# Nanobody mutations against a bacterial ABC transporter ATP-binding protein

Target, possibly a single domain of the ATP-binding protein: MRQRAALIRTLVLKPELLLLDEPFSALDYQTRLNTANDIGNIIKKEHKTAILVTHDISEAVSLGSQVVVLTRRPATVKRVIPVQFPSGLTPLERRNTPEFKTYFNLIWKELTEHA

Starting nanobody: QVQLVESGGGPVEAGGSLRLSCAASGRTRIIDIAAWFRQAPGKEREFLSVLDWEFNPFSIADSVKGRFTMSRDPAKITVYLQMNGLKPEDTAVYYCAARRGSYYRGIKRPSGYNDWGQGTQVTVSS

Backbone model:
């Protein structure tokens, strides 16, 4: 059973809270990168709070300020990873930093070696 | 749509090393995840290692941790398995596998992969 939305439904009482559930999964690779970049910039510019549910590590690190790794059933918080980059980077620019690779590797280990 | 060809197997003495290669061709841009498995006679395929193609981290099975490492060469569109300290129990057919999608469900199971090589035999003598 996937516990994708129970807590999030409670949080949606605020009009500026966004739930993005696998929002890019139907897009081809280049369109996905460009769309994620545009959406990330809009959320930041408008000062909105967003919860992104994704299976894609690179999306989570590109867009997030925190990455929450969940256990399998029942889904509980396994680890919360704060994501920090030099200021002013777009989601696309994040992908080309050494910090990006560090966060990617950390989350990769949490998903593949320590599940 | 992706063809995978393993090479570099063969006989080797215990304690020795081998480097297996898996060359990919065809629609290789759809490869997001690559893996190595092995199958000893009469046994099921055993997961060994998995690598994310774009960002190049890998994970390795506990049974071979410290002895085997995985890497890739994007220019040659090839993944490698470096095997050190080989033992007779490493004798098996070694398979390379690949799939589209960067999600991690089934990543350690043969059923998680649709593209497979034909295998290369590694035989470790005592």
């Amino acid at each position: 059973m996937r516990q994708r939305a129970a807590l999030i439904r409670t949080l949606v009482l605020k009009p500026e809270l966004l739930l993005l559930d696998e929002p890019f999964s139907a897009l081809d690779y280049q369109t996905r990168l460009n769309t994620a970049n545009d959406i990330g910039n809009i959320i930041k510019k408008e000062h909105k709070t967003a919860i992104l549910v994704t299976h894609d590590i690179s999306e989570a690190v590109s867009l997030g300020s925190q990455v929450v790794v969940l256990t399998r059933r029942p889904a509980t918080v396994k680890r919360v990873i704060p994501v920090q980059f030099p200021s002013g980077l777009t989601p696309l620019e994040r992908r080309n930093t050494p910090e990006f690779k560090t966060y990617f590797n950390l989350i990769w280990k949490e998903l593949t070696e320590h599940a | 749509q992706v063809q995978l060809v393993e090479s570099g197997g063969g006989p080797v003495e215990a304690g020795g090393s081998l480097r297996l290669s898996c060359a990919a061709s065809g629609r290789t841009r759809i490869i997001d995840i690559a893996a190595w498995f092995r199958q000893a006679p009469g046994k099921e395929r055993e997961f060994l290692s998995v690598l994310d193609w774009e960002f190049n981290p890998f994970s390795i099975a506990d049974s071979v941790k410290g002895r085997f490492t995985m890497s890739r060469d994007p220019a040659k569109i090839t993944v490698y398995l470096q095997m050190n300290g080989l033992k007779p129990e490493d004798t098996a057919v070694y398979y390379c596998a690949a799939r589209r999608g960067s999600y991690y469900r089934g990543i350690k199971r043969p059923s998680g992969y649709n593209d497979w090589g034909q295998g290369t035999q590694v035989t470790v003598s005592s």

The site was mostly helical. The nanobody's CDR2 covered target Phe100, Phe104 and Trp108, while CDR3 reached target His55, Ile57, Trp108, Leu111 and Thr112. Numbering is sequential along each chain, with no antibody scheme, and residues are the binder's unless marked as the target's.

All structures and binding effects here were computed, not measured. Each mutant was made from and compared with the current lead, initially the starting nanobody.

## Mutant 1

Changing aspartate 52 to alanine, tyrosine 103 to asparagine and arginine 105 to asparagine left predicted binding about the same, and nothing was kept. Ala52 still lay against target Phe104 and Trp108, and Asn103 against target His55, suggesting that neither original side chain was essential. Asn105 gained a hydrogen bond to target Arg72.

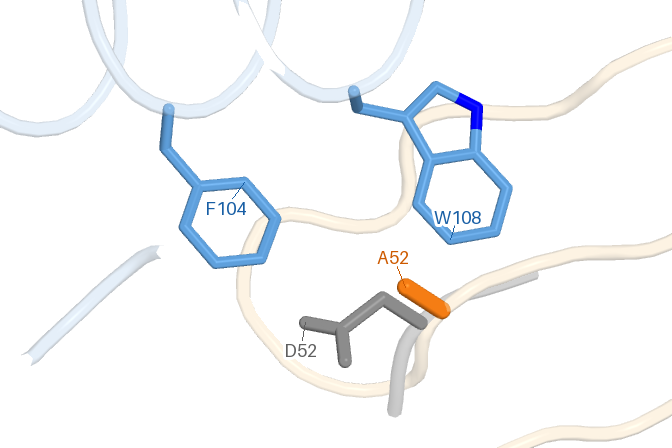
Aspartate 52 to alanine beside target Phe104 and Trp108, with the old side chain gray, the new one orange and target residues blue. Only one of the repeated predictions is pictured each time, with dashes for its possible hydrogen bonds; the discussion ignores those that don't recur across predictions.

## Mutant 2

Glutamate 54 to proline, serine 102 to threonine and isoleucine 107 to valine gave a far poorer predicted binder. It could not be placed reliably. Proline removed Glu54's salt bridge to target Arg95 and may have distorted CDR2, but its effect was not isolated.

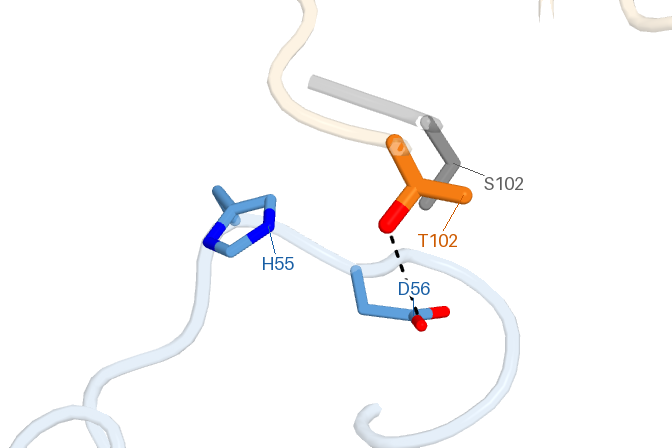
Serine 102 to threonine near target His55 and Asp56.

## Mutant 3

With isoleucine 33 to valine, phenylalanine 55 to glycine and tyrosine 103 to asparagine, predicted binding was much weaker. No dependable pose emerged. Phe55 had rested against target Ser58, Phe100 and Phe104, so glycine plausibly left this largely aromatic patch uncovered.

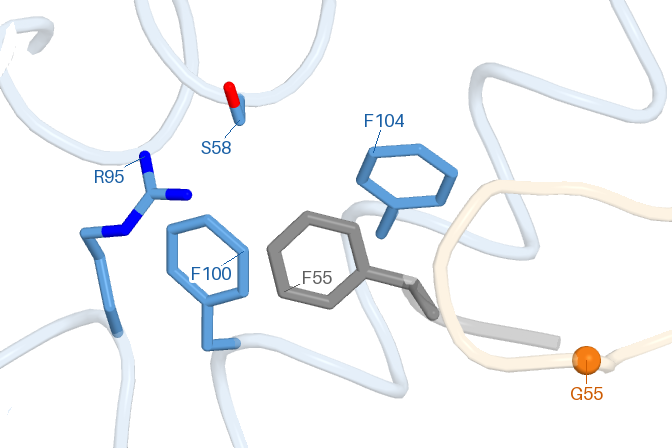
Phenylalanine 55 to glycine, laid onto the earlier pose, with target Ser58, Arg95, Phe100 and Phe104.

## Mutant 4

Aspartate 52 to alanine and serine 59 to arginine made the nanobody more likely to bind, by the model, and this became the current lead. Ser59 had hydrogen-bonded to target Trp108 and Thr112. The longer Arg59 lay along target Trp108, Thr112 and Glu113, bonding to the threonine and to the backbone of target Lys109 and Thr112. Ala52 left target Phe104 but stayed against target Trp108, removing a charge beside that ring. Since it had also appeared in the neutral mutant 1, arginine was the likelier contributor.

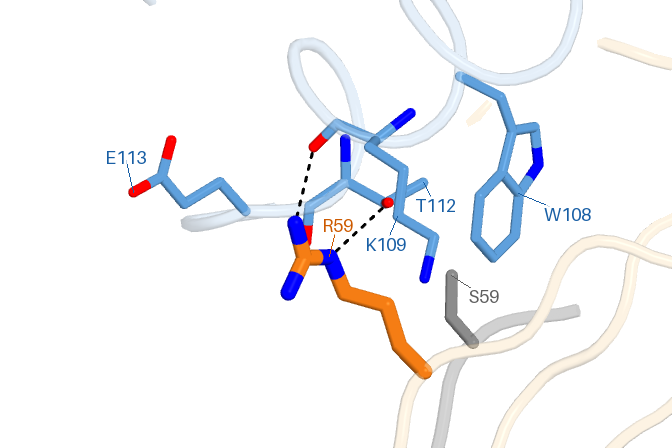
Serine 59 to arginine with target Trp108, Lys109, Thr112 and Glu113.

## Mutant 5

Leucine 51 to isoleucine and arginine 59 to tyrosine weakened predicted binding. Position 51 only grazed target Trp108 in either form. Tyr59 still met target Thr112 and Glu113 but lost arginine's hydrogen bonds and its contact with target Trp108, which probably explained the decline.

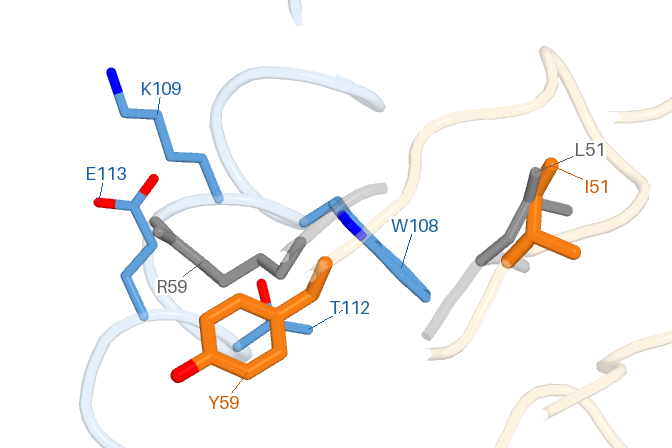
Arginine 59 to tyrosine and leucine 51 to isoleucine with target Trp108, Lys109, Thr112 and Glu113.

## Mutant 6

Aspartate 32 to glycine, tyrosine 103 to asparagine and lysine 108 to arginine produced a better predicted binder, and all three were carried forward. Position 32 in CDR1 had no steady contact either way, and position 103 stayed against target His55. Lys108 had simply touched target Ala115, whereas Arg108 added hydrogen bonds to the backbone of target Thr112 and Ala115. Its guanidinium group may suit exposed carbonyls at the helix end, although it was not tested alone.

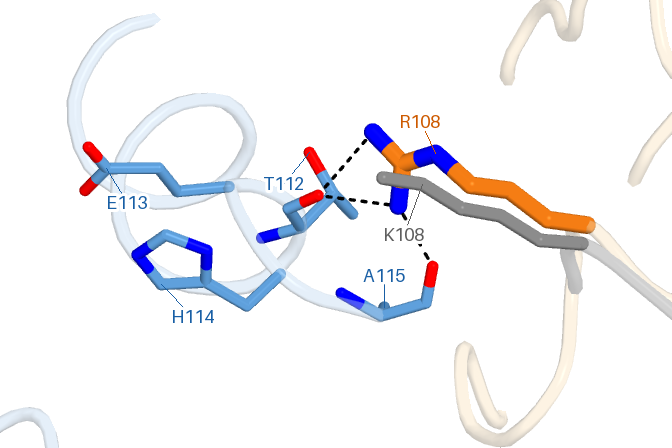
Lysine 108 to arginine with target Thr112, Glu113, His114 and Ala115.

## Mutant 7

After isoleucine 107 to serine and arginine 108 to tyrosine, predicted binding was weaker. Ile107 had sat against target Thr112 and Ala115, while the small serine scarcely reached the threonine. Tyr108 touched target Thr112, His114 and Ala115 but lost the backbone bond to the alanine. Either loss could have mattered.

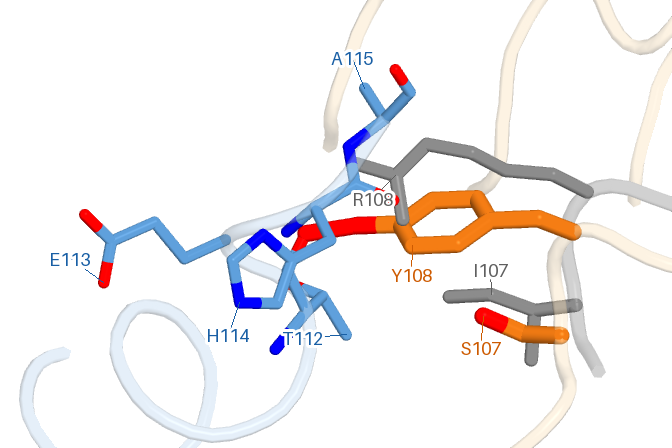
Arginine 108 to tyrosine and isoleucine 107 to serine with target Thr112 through Ala115.

## Mutant 8

Arginine 59 to serine with serine 102 to arginine was less likely to bind, by the model. Of Arg59's broad contacts, only a hydrogen bond to target Thr112 remained, a plausible cause. Arg102 gained a hydrogen bond to target Tyr29 but approached the similarly charged target Arg95.

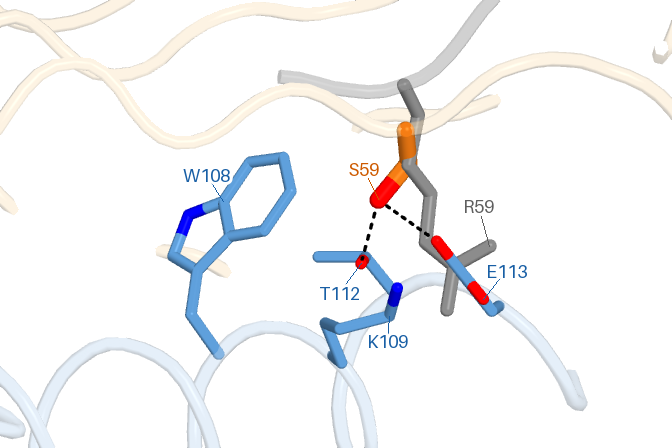
Arginine 59 to serine with target Trp108, Lys109, Thr112 and Glu113.

## Mutant 9

Proline 57 to valine and arginine 59 to glutamate made predicted binding far weaker. Val57 lost proline's contact with target Phe104. Glu59 hydrogen-bonded to target Trp108 and Thr112 but lost the backbone bonds, as expected of a carboxylate, which cannot donate to carbonyls. Its charge may also have been unwelcome near target Glu113.

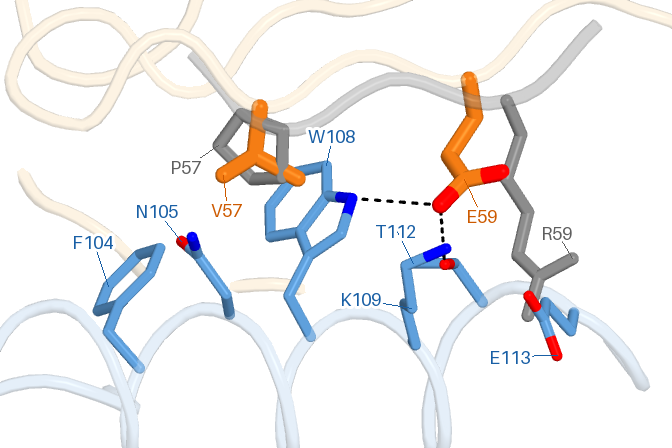
Arginine 59 to glutamate and proline 57 to valine with target Phe104, Trp108, Thr112 and Glu113.

## Mutant 10

Serine 102 to arginine and arginine 105 to aspartate strengthened predicted binding, and both entered the current lead. Arg105 had only brushed target Arg72, a like charge, whereas Asp105 formed a salt bridge with it. Arg102 stayed at the fringe, near target Tyr29, His55 and Asp56, so the charge reversal seemed the likelier explanation.

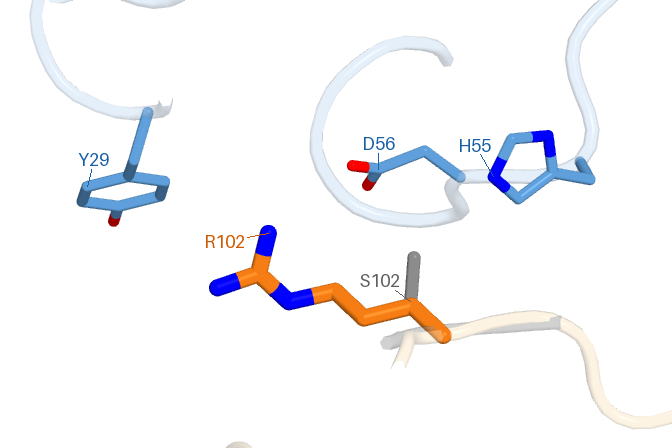
Serine 102 to arginine near target Tyr29, His55 and Asp56.

## Mutant 11

Proline 57 to serine and arginine 102 to asparagine yielded a much poorer predicted binder. Ser57 hydrogen-bonded to target Asn105 but, like valine, lost target Phe104. Position 102 remained peripheral, suggesting that proline's nonpolar ring or rigid backbone was the greater loss.

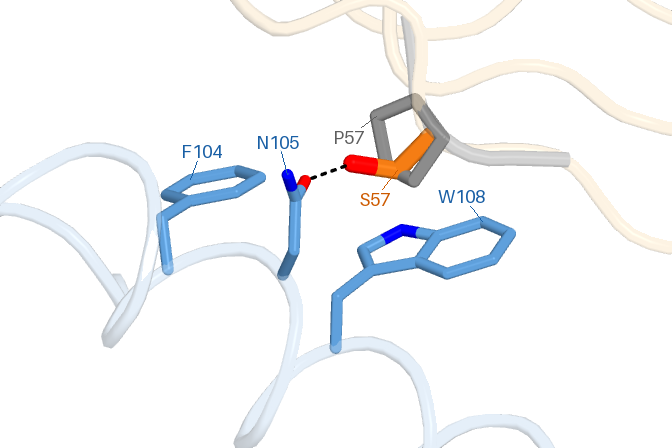
Proline 57 to serine with target Phe104, Asn105 and Trp108.

## Mutant 12

Alanine 52 to valine, phenylalanine 55 to glutamine and arginine 59 to glutamate left the nanobody far less likely to bind, by the model. Its placement was uncertain. Replacing Phe55's ring, which had met target Phe100, Lys101 and Phe104, probably compounded the loss of Arg59's hydrogen bonds.

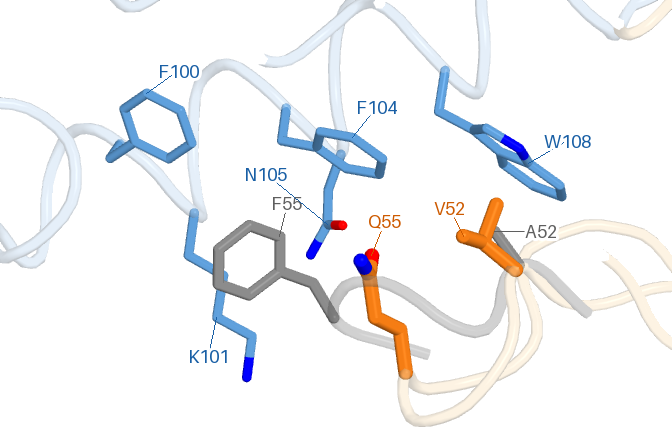
Phenylalanine 55 to glutamine and alanine 52 to valine, laid onto the earlier pose, with target Phe100, Lys101, Phe104 and Trp108.

## Mutant 13

Isoleucine 33 to leucine and aspartate 105 to asparagine hardly changed predicted binding, and the current lead stood. Leu33 came just within reach of target Trp108. Asn105 exchanged the salt bridge with target Arg72 for contact with target Arg4. The gain in mutant 10 may therefore have owed more to removing arginine than to the bridge.

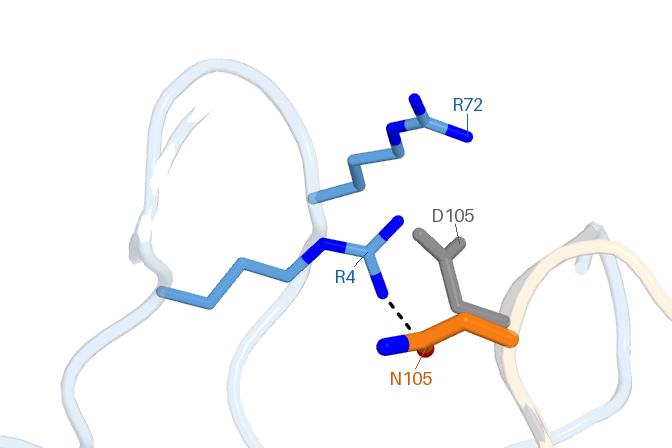
Aspartate 105 to asparagine with target Arg4 and Arg72.

## Mutant 14

Isoleucine 33 to leucine with asparagine 114 to aspartate gave a comparable predicted binder and was not adopted. Leu33 again only skimmed target Trp108, and neither residue at position 114 made steady contact, consistent with minor roles.

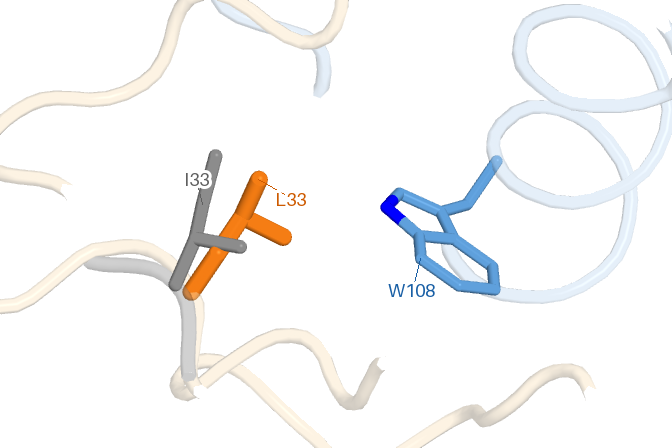
Isoleucine 33 to leucine near target Trp108.

## Mutant 15

With proline 57 to leucine and phenylalanine 58 to leucine, predicted binding was far weaker. Leu57 kept proline's contacts with target Phe104, Asn105 and Trp108, so those did not explain the result. Position 58 lost its backbone hydrogen bond to target Lys109, and Tyr104 lost target Leu111 and Thr112, hinting that a reshaped CDR2 shifted the wider interface.

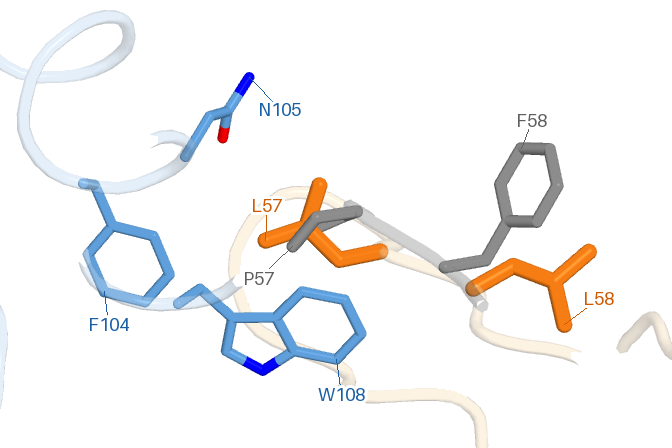
Proline 57 and phenylalanine 58 to leucine with target Phe104, Asn105 and Trp108.

## Mutant 16

Proline 57 to tyrosine, phenylalanine 58 to valine and arginine 59 to leucine made binding much less likely, by the model. No convincing complex was found. This stretch had followed the target helix from Phe104 to Glu113, and losing both proline's constraint and arginine's hydrogen bonds may have undone that fit.

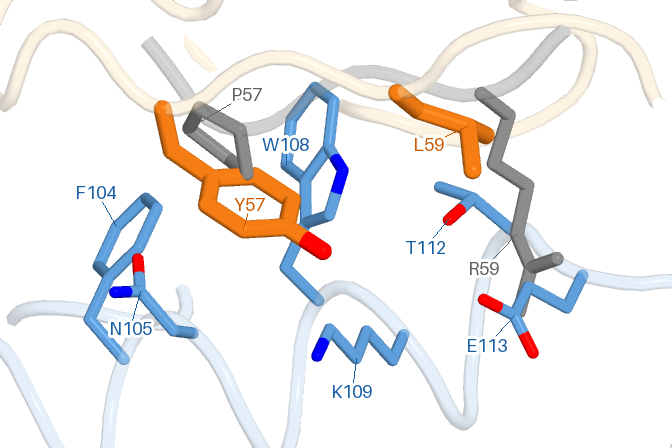
Proline 57 to tyrosine and arginine 59 to leucine, laid onto the earlier pose, with target Phe104, Trp108, Thr112 and Glu113.

## The final design

Mutant 10 was the best overall, a far better predicted binder than the start, with moderate confidence in its modelled interface. It carried Gly32, Ala52, Arg59, Arg102, Asn103, Asp105 and Arg108.

Final sequence: QVQLVESGGGPVEAGGSLRLSCAASGRTRIIGIAAWFRQAPGKEREFLSVLAWEFNPFRIADSVKGRFTMSRDPAKITVYLQMNGLKPEDTAVYYCAARRGRNYDGIRRPSGYNDWGQGTQVTVSS

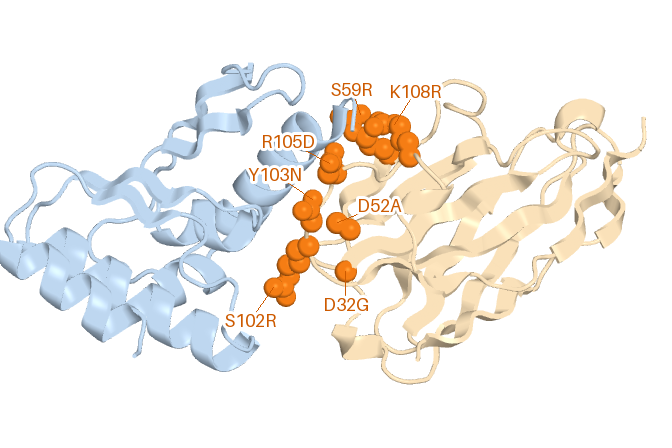
The final complex, with the target pale blue, the binder pale orange and changed side chains as orange spheres.

## What the predictions favored

The predictions favored nonpolar cover for target Phe100, Phe104 and Trp108, supplied by an aromatic Phe55 and a rigid Pro57, alongside Ala52 and the unvaried Val50 and Tyr104. Toward the helix end, they favored long hydrogen-bond donors, Arg59 and Arg108, reaching the target backbone, with hydrophobic Ile107 nearby. Near target Arg72, aspartate or asparagine appeared acceptable at position 105, and positions 33, 103 and 114 tolerated the changes tried in at least one combination.

The changes to avoid were replacing Phe55, Pro57 or Arg59, and possibly putting proline at position 54. Every mutant combined mutations, so these preferences for individual positions remain inferences.